Side-chain changes in a minibinder against a Richelia carrier domain-containing protein

The starting design is a 66-residue minibinder with three helices, set against a carrier domain-containing protein from an unclassified Richelia. All structures are modelled, and every effect on binding is a computed judgement of the predicted interface, with nothing measured.

Target sequence: MFHLDKNKKSQYNNQLNSFSRYSRPSLSNSYAAPTNDLEKQITEIWQEVLGIAEIGIYDNFYELGGDSLSATRLVSRLRTKFPVDLPLRELLSEAMIPAKQAEMLEQILLSKIEELSEEEVAVLLFSSDQNN

Starting design: MKKLSKEERELFRAGKEILKDLIKGKKPRKPTKEEKKAVLAIIFILAIKDGLYPLFKELWEKIKKQ

This is the structural model for those sequences.
Amino acid sequence: MFHLDKNKKSQYNNQLNSFSRYSRPSLSNSYAAPTNDLEKQITEIWQEVLGIAEIGIYDNFYELGGDSLSATRLVSRLRTKFPVDLPLRELLSEAMIPAKQAEMLEQILLSKIEELSEEEVAVLLFSSDQNN
Amino acid sequence: MKKLSKEERELFRAGKEILKDLIKGKKPRKPTKEEKKAVLAIIFILAIKDGLYPLFKELWEKIKKQ
């Protein structure tokens, strides 16, 4: 039969993260899994920054052992992944919880969709003259 | 510049609403073939302008399945 080990080469999770992950610590809040794509991607970034295997969407960054240095890395990774204007003051003061960060990103993305003009998409809509 | 027809503007609006529902985690109504094209055009422009293709790739897969 096949060596399935070759197919597991989503070595994509390999990134050094997989070799030194800590279990999620006991927190005052229950674990809550991501419920949408934004929450999923944000918790993945938290896992990378904190080195923790499971991050709940209501977990507090500092209760998980985050500090000023790791918070800076978190913001940098978030801005790289989502190249939008994240409001730094609100992020650092209130939103060190994945669900809150997802909520902020959602609002920014919705605003970007509303800002699209007909001209920006007209070329593609007119190119649909391909008459599928 | 070329102005959109009434039908094209309606497709553009429908595409925006479908995409907004997907971002909110809502299940949109089943789109027509033309509405799918509108959503894809919007996703493409957003990916180019803002570099948000990783998120929108997942949304695109959901649209393709319908």

The binder sits mainly on the target's C-terminal region. In its first helix, F12, K16, L19, K20, I23 and K24 follow the target from V121 back to L109, with K20 forming a salt bridge to target E114. Its second helix covers target L116, V121 and L124, while K49 and D50 pair with target E120 and K112. Its third helix reaches target P83, L109 and D37. Each variant is compared with the parent, the best design up to that point, and changes always name binder residues.

K3→M + I23→Y is predicted to weaken binding greatly. In the parent, K3 only grazes target F126, while I23 rests against target L109. The variant cannot be placed on the target with confidence. Tyrosine may be too bulky for the site at 23, but the two changes are not separated.

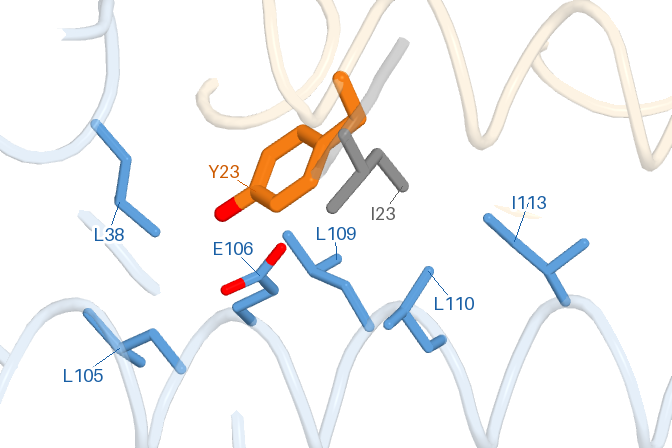
I23→Y near target E106, L109 and L110, with the old side chain in gray, the new one in orange and target residues in blue. These views use one predicted model apiece and draw its polar contacts as dashes; the description keeps to bonds found in a majority of the models.

K2→P + E58→V is computed to be favorable, and this variant becomes the parent. E58 lay near target D37, one acid facing another, and valine contacts that residue without the charge. Proline keeps only a light touch on target F126, and binder K16 gains a hydrogen bond to the backbone of target L116. Relief of repulsion is a plausible cause, though the proline may also contribute.

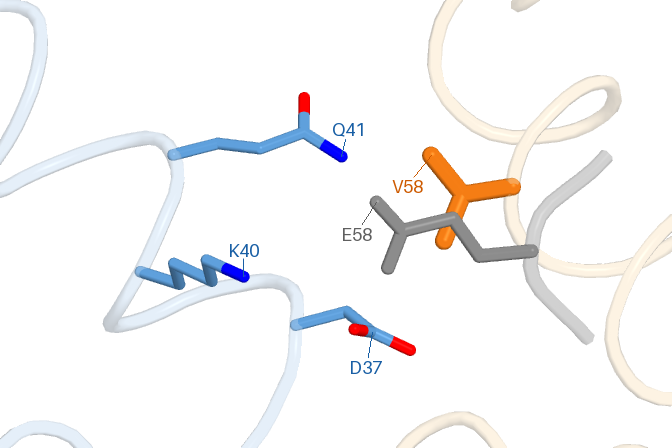
E58→V beside target D37, K40 and Q41.

K49→M is predicted to weaken binding. The lysine formed a salt bridge with target E120, which methionine hardly reaches. Binder F44 and L52 regain contacts with target L124 and P83, but these apparently do not compensate. This single change suggests that the positive charge at 49 matters.

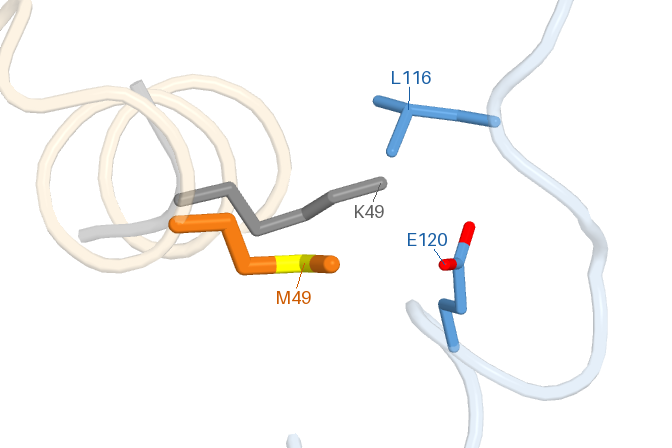
K49→M with target L116 and E120.

The pair A41→V + L46→V is computed to be unfavorable. Binder A41 sat against target L124 and L125, and L46 against target K112 and L116, whereas both valines make only glancing contacts. One side chain grows and the other shrinks, so crowding at 41 or lost reach at 46 could be responsible. Valine also suits a helix less well than either original residue.

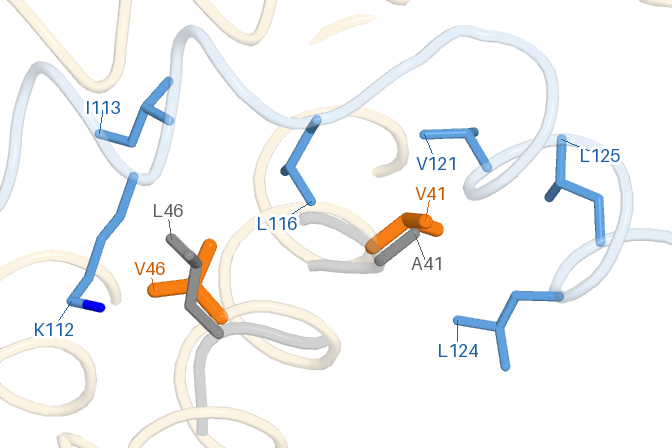
L46→V and A41→V facing target K112, L116, L124 and L125.

With M1→A + I23→E + K49→E, binding is predicted to weaken sharply, and no reliable placement emerges. In the parent, M1 touches target E119, I23 meets target E106 and L109, and K49 pairs with target E120. Each new glutamate would face a target acid, and the one at 23 would also sit against a leucine. Either could account for the loss.

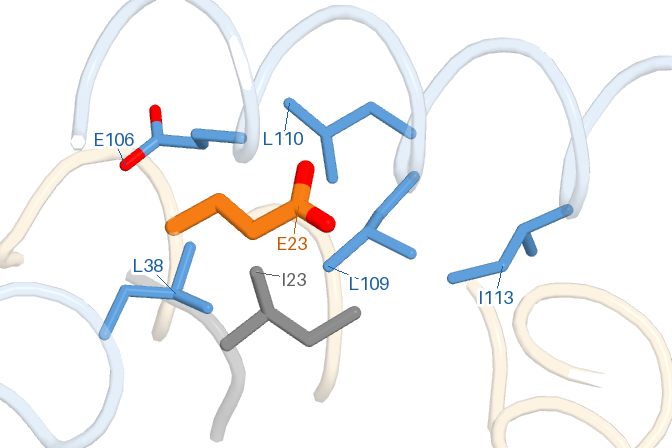
I23→E, laid onto the parent's pose, near target E106, L109 and L110.

D50→Y is predicted to strengthen binding and is carried forward. The aspartate formed a salt bridge with target K112, and tyrosine gives up that pairing while staying against the lysine. An aromatic ring can cover the long nonpolar part of a lysine side chain, which may be worth more here than the charge pair. Elsewhere, binder K16 adds a hydrogen bond to the backbone of target E114, while L52 and L55 lose contact with target L109.

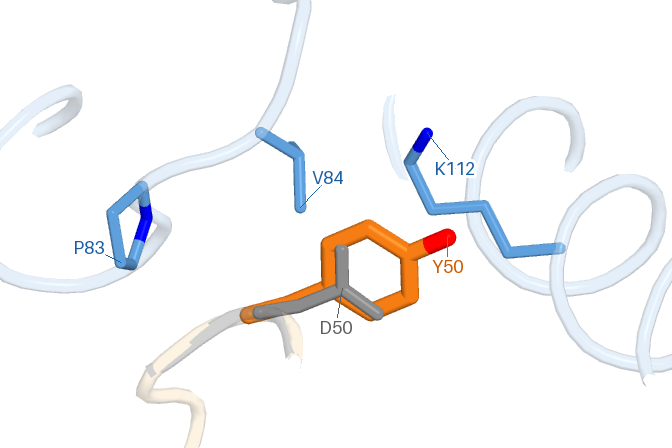
D50→Y among target P83, V84 and K112.

A41→P + K62→F is computed to be strongly unfavorable. Contact at binder position 41 shifts from target L124 to L125, and phenylalanine makes no lasting contact where K62 had a salt bridge with target D37. Proline lacks the backbone NH that a helix normally uses for hydrogen bonding, so a distorted second helix and the lost charge pair are both possible causes.

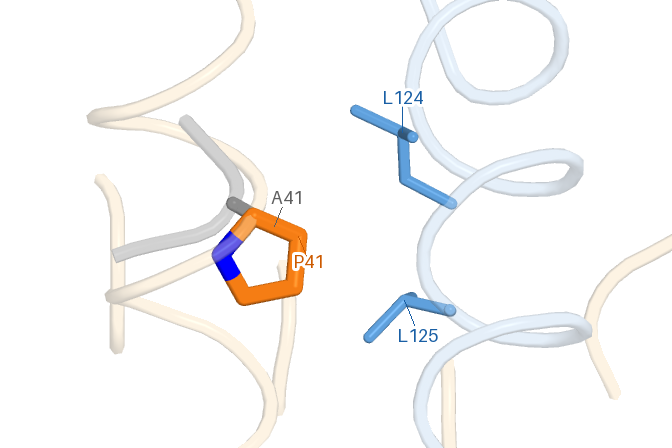
A41→P next to target L124 and L125.

L4→F + I23→V + I45→A leaves predicted binding about the same, and the parent is kept. F4 extends the leucine's contacts to target L125 and F126, and V23 holds target E106 and L109 while adding L110. A45 leaves target V121 and L124 and touches L116 instead. Gains and losses may cancel, or each change may simply be tolerated.

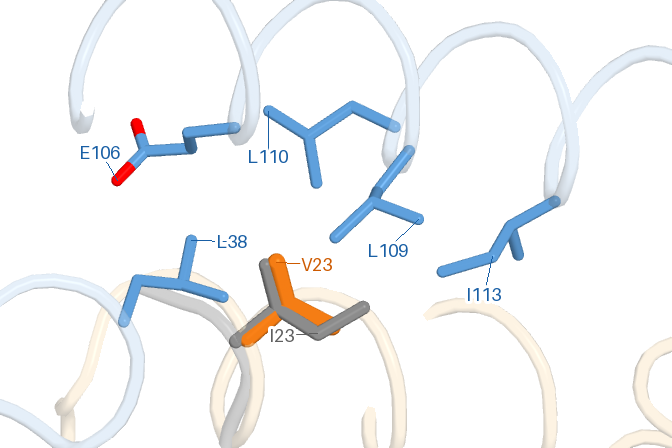
I23→V with target E106, L109, L110 and I113.

For P2→K + L19→D + K49→E, the prediction is a large weakening of binding, with the binder's position left uncertain. P2 has no stable contact in this parent, but L19 lies against target I113 and K49 pairs with target E120. Aspartate would put a charge against a hydrophobic side chain, and glutamate would turn attraction into repulsion. Their separate costs are unknown.

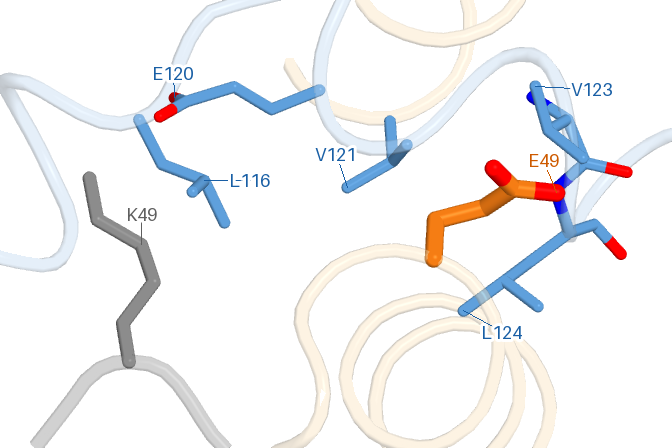
K49→E, laid onto the parent's pose, near target L116, E120 and L124.

K24→E + K62→L is computed to be very unfavorable. E24 still touches target L110 but brings negative charge to the neighborhood of target E106. L62 loses the salt bridge with target D37 and finds no replacement, and binder K16 loses its hydrogen bond to target E114. New hydrophobic contacts form elsewhere, yet they do not appear to offset the removal of both lysines.

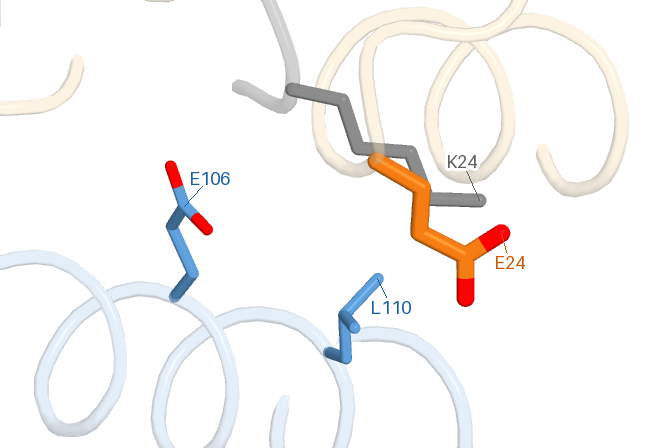
K24→E near target E106 and L110.

K16→V + I42→L + K62→I is predicted to weaken binding substantially. K16 lay along target I113 and L116 and donated hydrogen bonds to the backbone of E114 and L116, whereas valine only brushes I113. Contact at 42 moves from target L116 to V121, and I62 scarcely meets target D37. All three variants lacking K62 fare much worse, which points to its salt bridge, although each carries other changes.

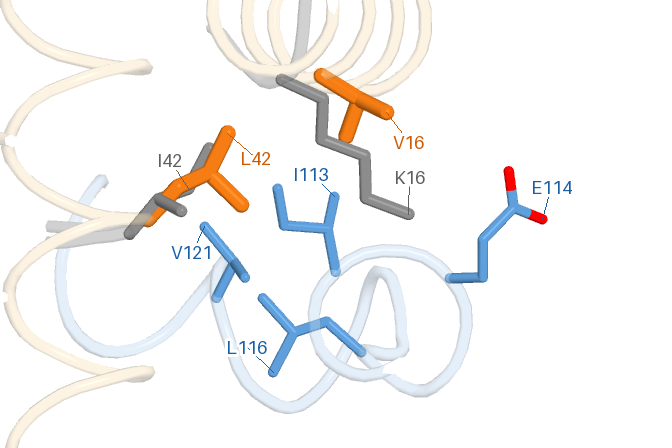
K16→V and I42→L around target I113, E114, L116 and V121.

I48→Q + P54→E + L59→Y is predicted to strengthen binding, and all three changes pass into the parent. Neither residue at 48 holds a target contact, and E54, like the proline, only skims target Q41 and K81. Y59 rests on target D37 more fully than leucine did, while binder L55 and F56 gain contacts with target F82 and L109, respectively. The third helix may be better seated, but no one change can be credited.

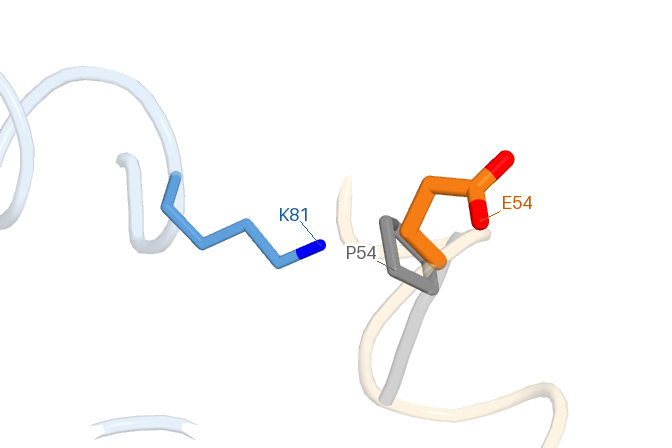
P54→E near target K81.

On its own, L4→F is computed to be neutral and is not kept. Phenylalanine preserves the contacts with target E118 and A122 and adds V121. As in the earlier variant containing it, the larger side chain fits without a clear benefit.

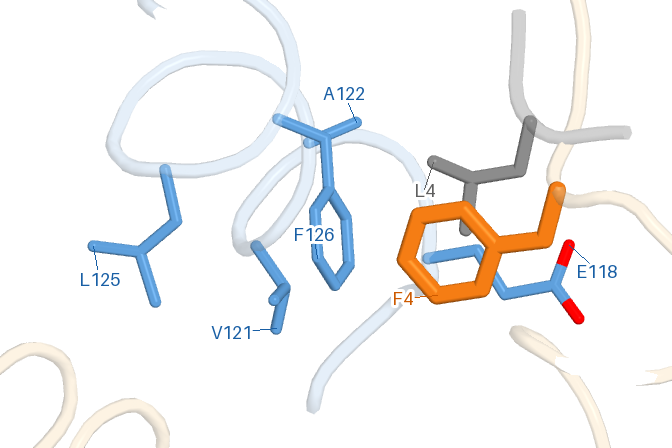
L4→F with target E118, V121, A122 and F126.

E8→R makes little difference to predicted binding, so the parent stands. Arginine lies against target F126, which glutamate only grazed, but binder R9 loses its contact with target E118. One peripheral contact seems to be traded for another.

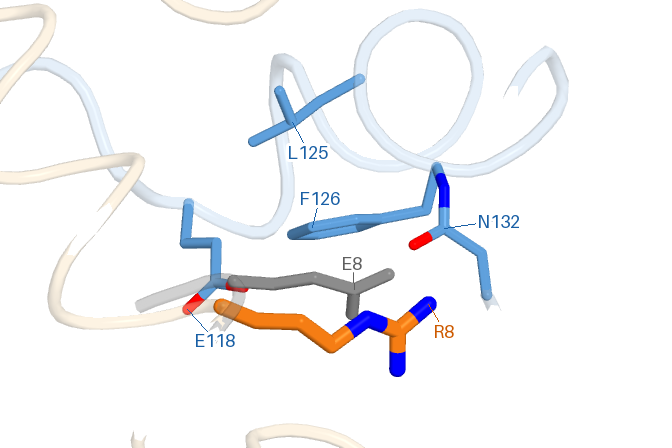
E8→R near target E118, L125 and F126.

With L55→T, predicted binding is essentially unchanged, and leucine stays. L55 touched target L38, F82 and L109. Threonine keeps F82 and forms a hydrogen bond to the backbone of target K81, which may balance the smaller hydrophobic contact.

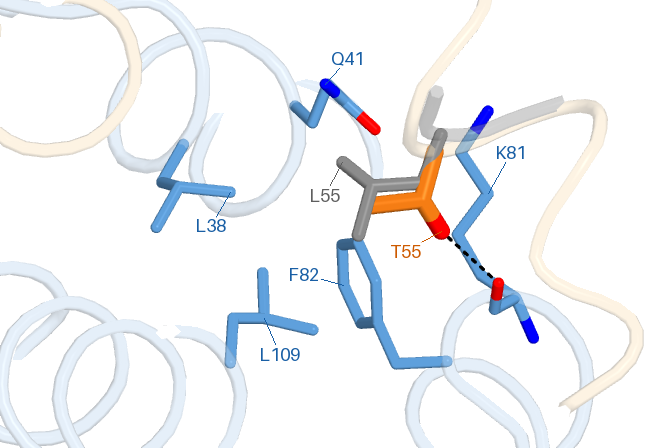
L55→T among target L38, K81, F82 and L109.

I23→V alone is computed to have no clear effect and is not adopted. Valine again keeps target E106 and L109 and adds L110. Taken with the tyrosine and glutamate variants, this suggests a site suited to a compact aliphatic side chain.

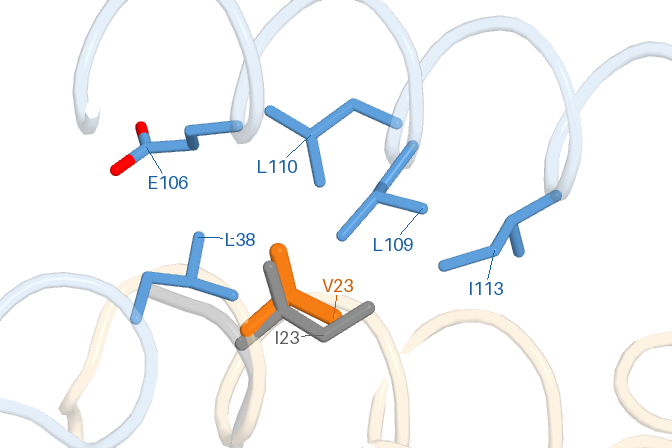
I23→V against target E106, L109 and L110.

R9→K leaves predicted binding much as it was, and the parent is unchanged. Both side chains are long and positive, and both lie against target E118, so arginine's guanidinium group appears unnecessary.

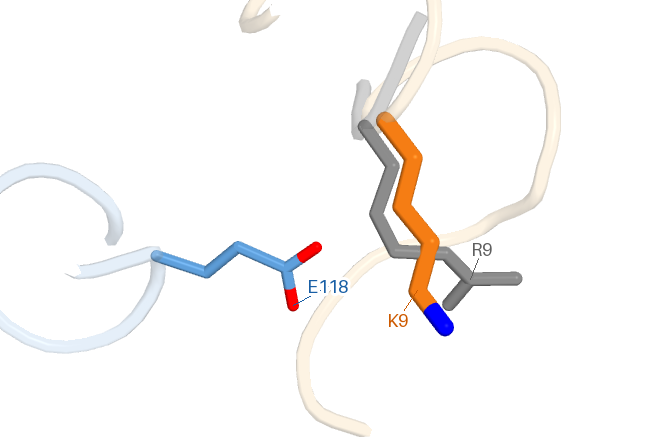
R9→K beside target E118.

A38→M is computed to be neither favorable nor unfavorable and is set aside. Methionine reaches target V121 from a position that had no consistent contact, while binder K16 loses its hydrogen bond to target L116. The two effects may offset each other.

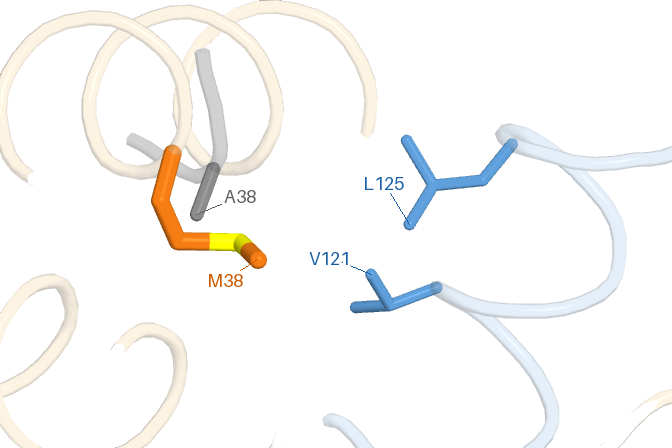
A38→M near target V121 and L125.

I45→Y gives no appreciable change in predicted binding and is not retained. Tyrosine keeps target L124, exchanges V121 for L116 and forms a hydrogen bond with target E120, while binder L46 loses contact with L116. With alanine also tolerated in an earlier combination, position 45 appears to accept a range of sizes.

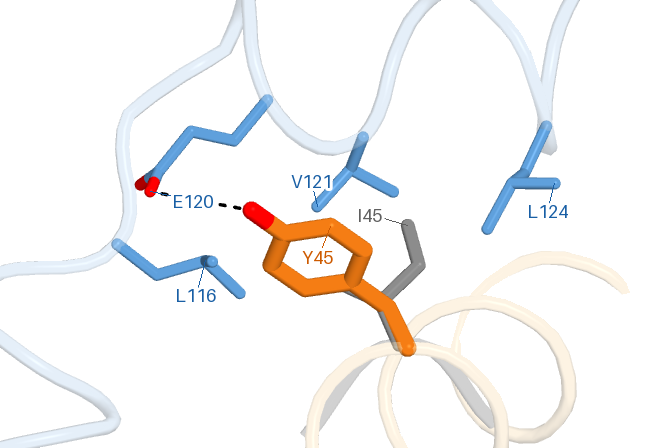
I45→Y with target L116, E120, V121 and L124.

The best design carries K2→P + I48→Q + D50→Y + P54→E + E58→V + L59→Y. It is predicted to bind far more strongly than the starting design, and its interface is modelled with confidence.

Final design: MPKLSKEERELFRAGKEILKDLIKGKKPRKPTKEEKKAVLAIIFILAQKYGLYELFKVYWEKIKKQ

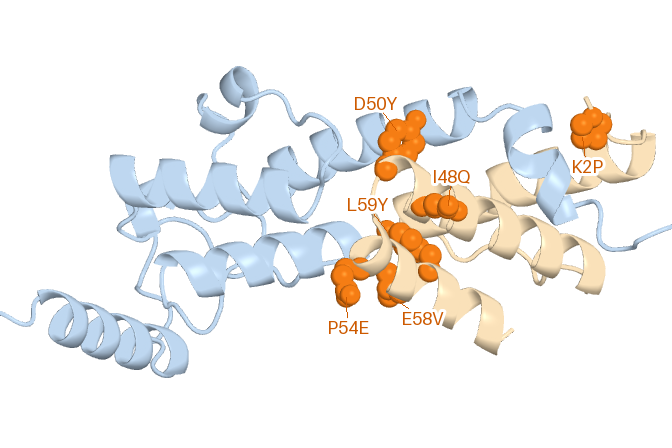
The final complex, with the target in pale blue, the binder in pale orange and side chains that differ from the start as orange spheres.

For this target, the predictions favor nonpolar cover over L109, L110, I113, L116, V121 and L124, supplied by binder F12, L19, I23, A41, I42, I45 and L46. Position 23 appears to suit isoleucine or valine, and position 41 a small, helix-forming residue. Around this surface they favor lysines: K49 for target E120, K62 for target D37 and K16 for the backbone at target L116. The final model also keeps the pairing of K20 with target E114, which was never varied. Single changes support K49 and Y50, the latter preferred over aspartate against target K112. The case for K16, K62, and uncharged V58 and Y59 beside target D37 rests on combined changes.

The predictions argue against acids facing target D37, E106 or E120, charge or a large ring on the hydrophobic patch at 19 and 23, proline at 41, and a shorter side chain at 46, all on evidence from combined changes. Added contacts at binder positions 4, 8, 38 and 45 bring no clear predicted gain.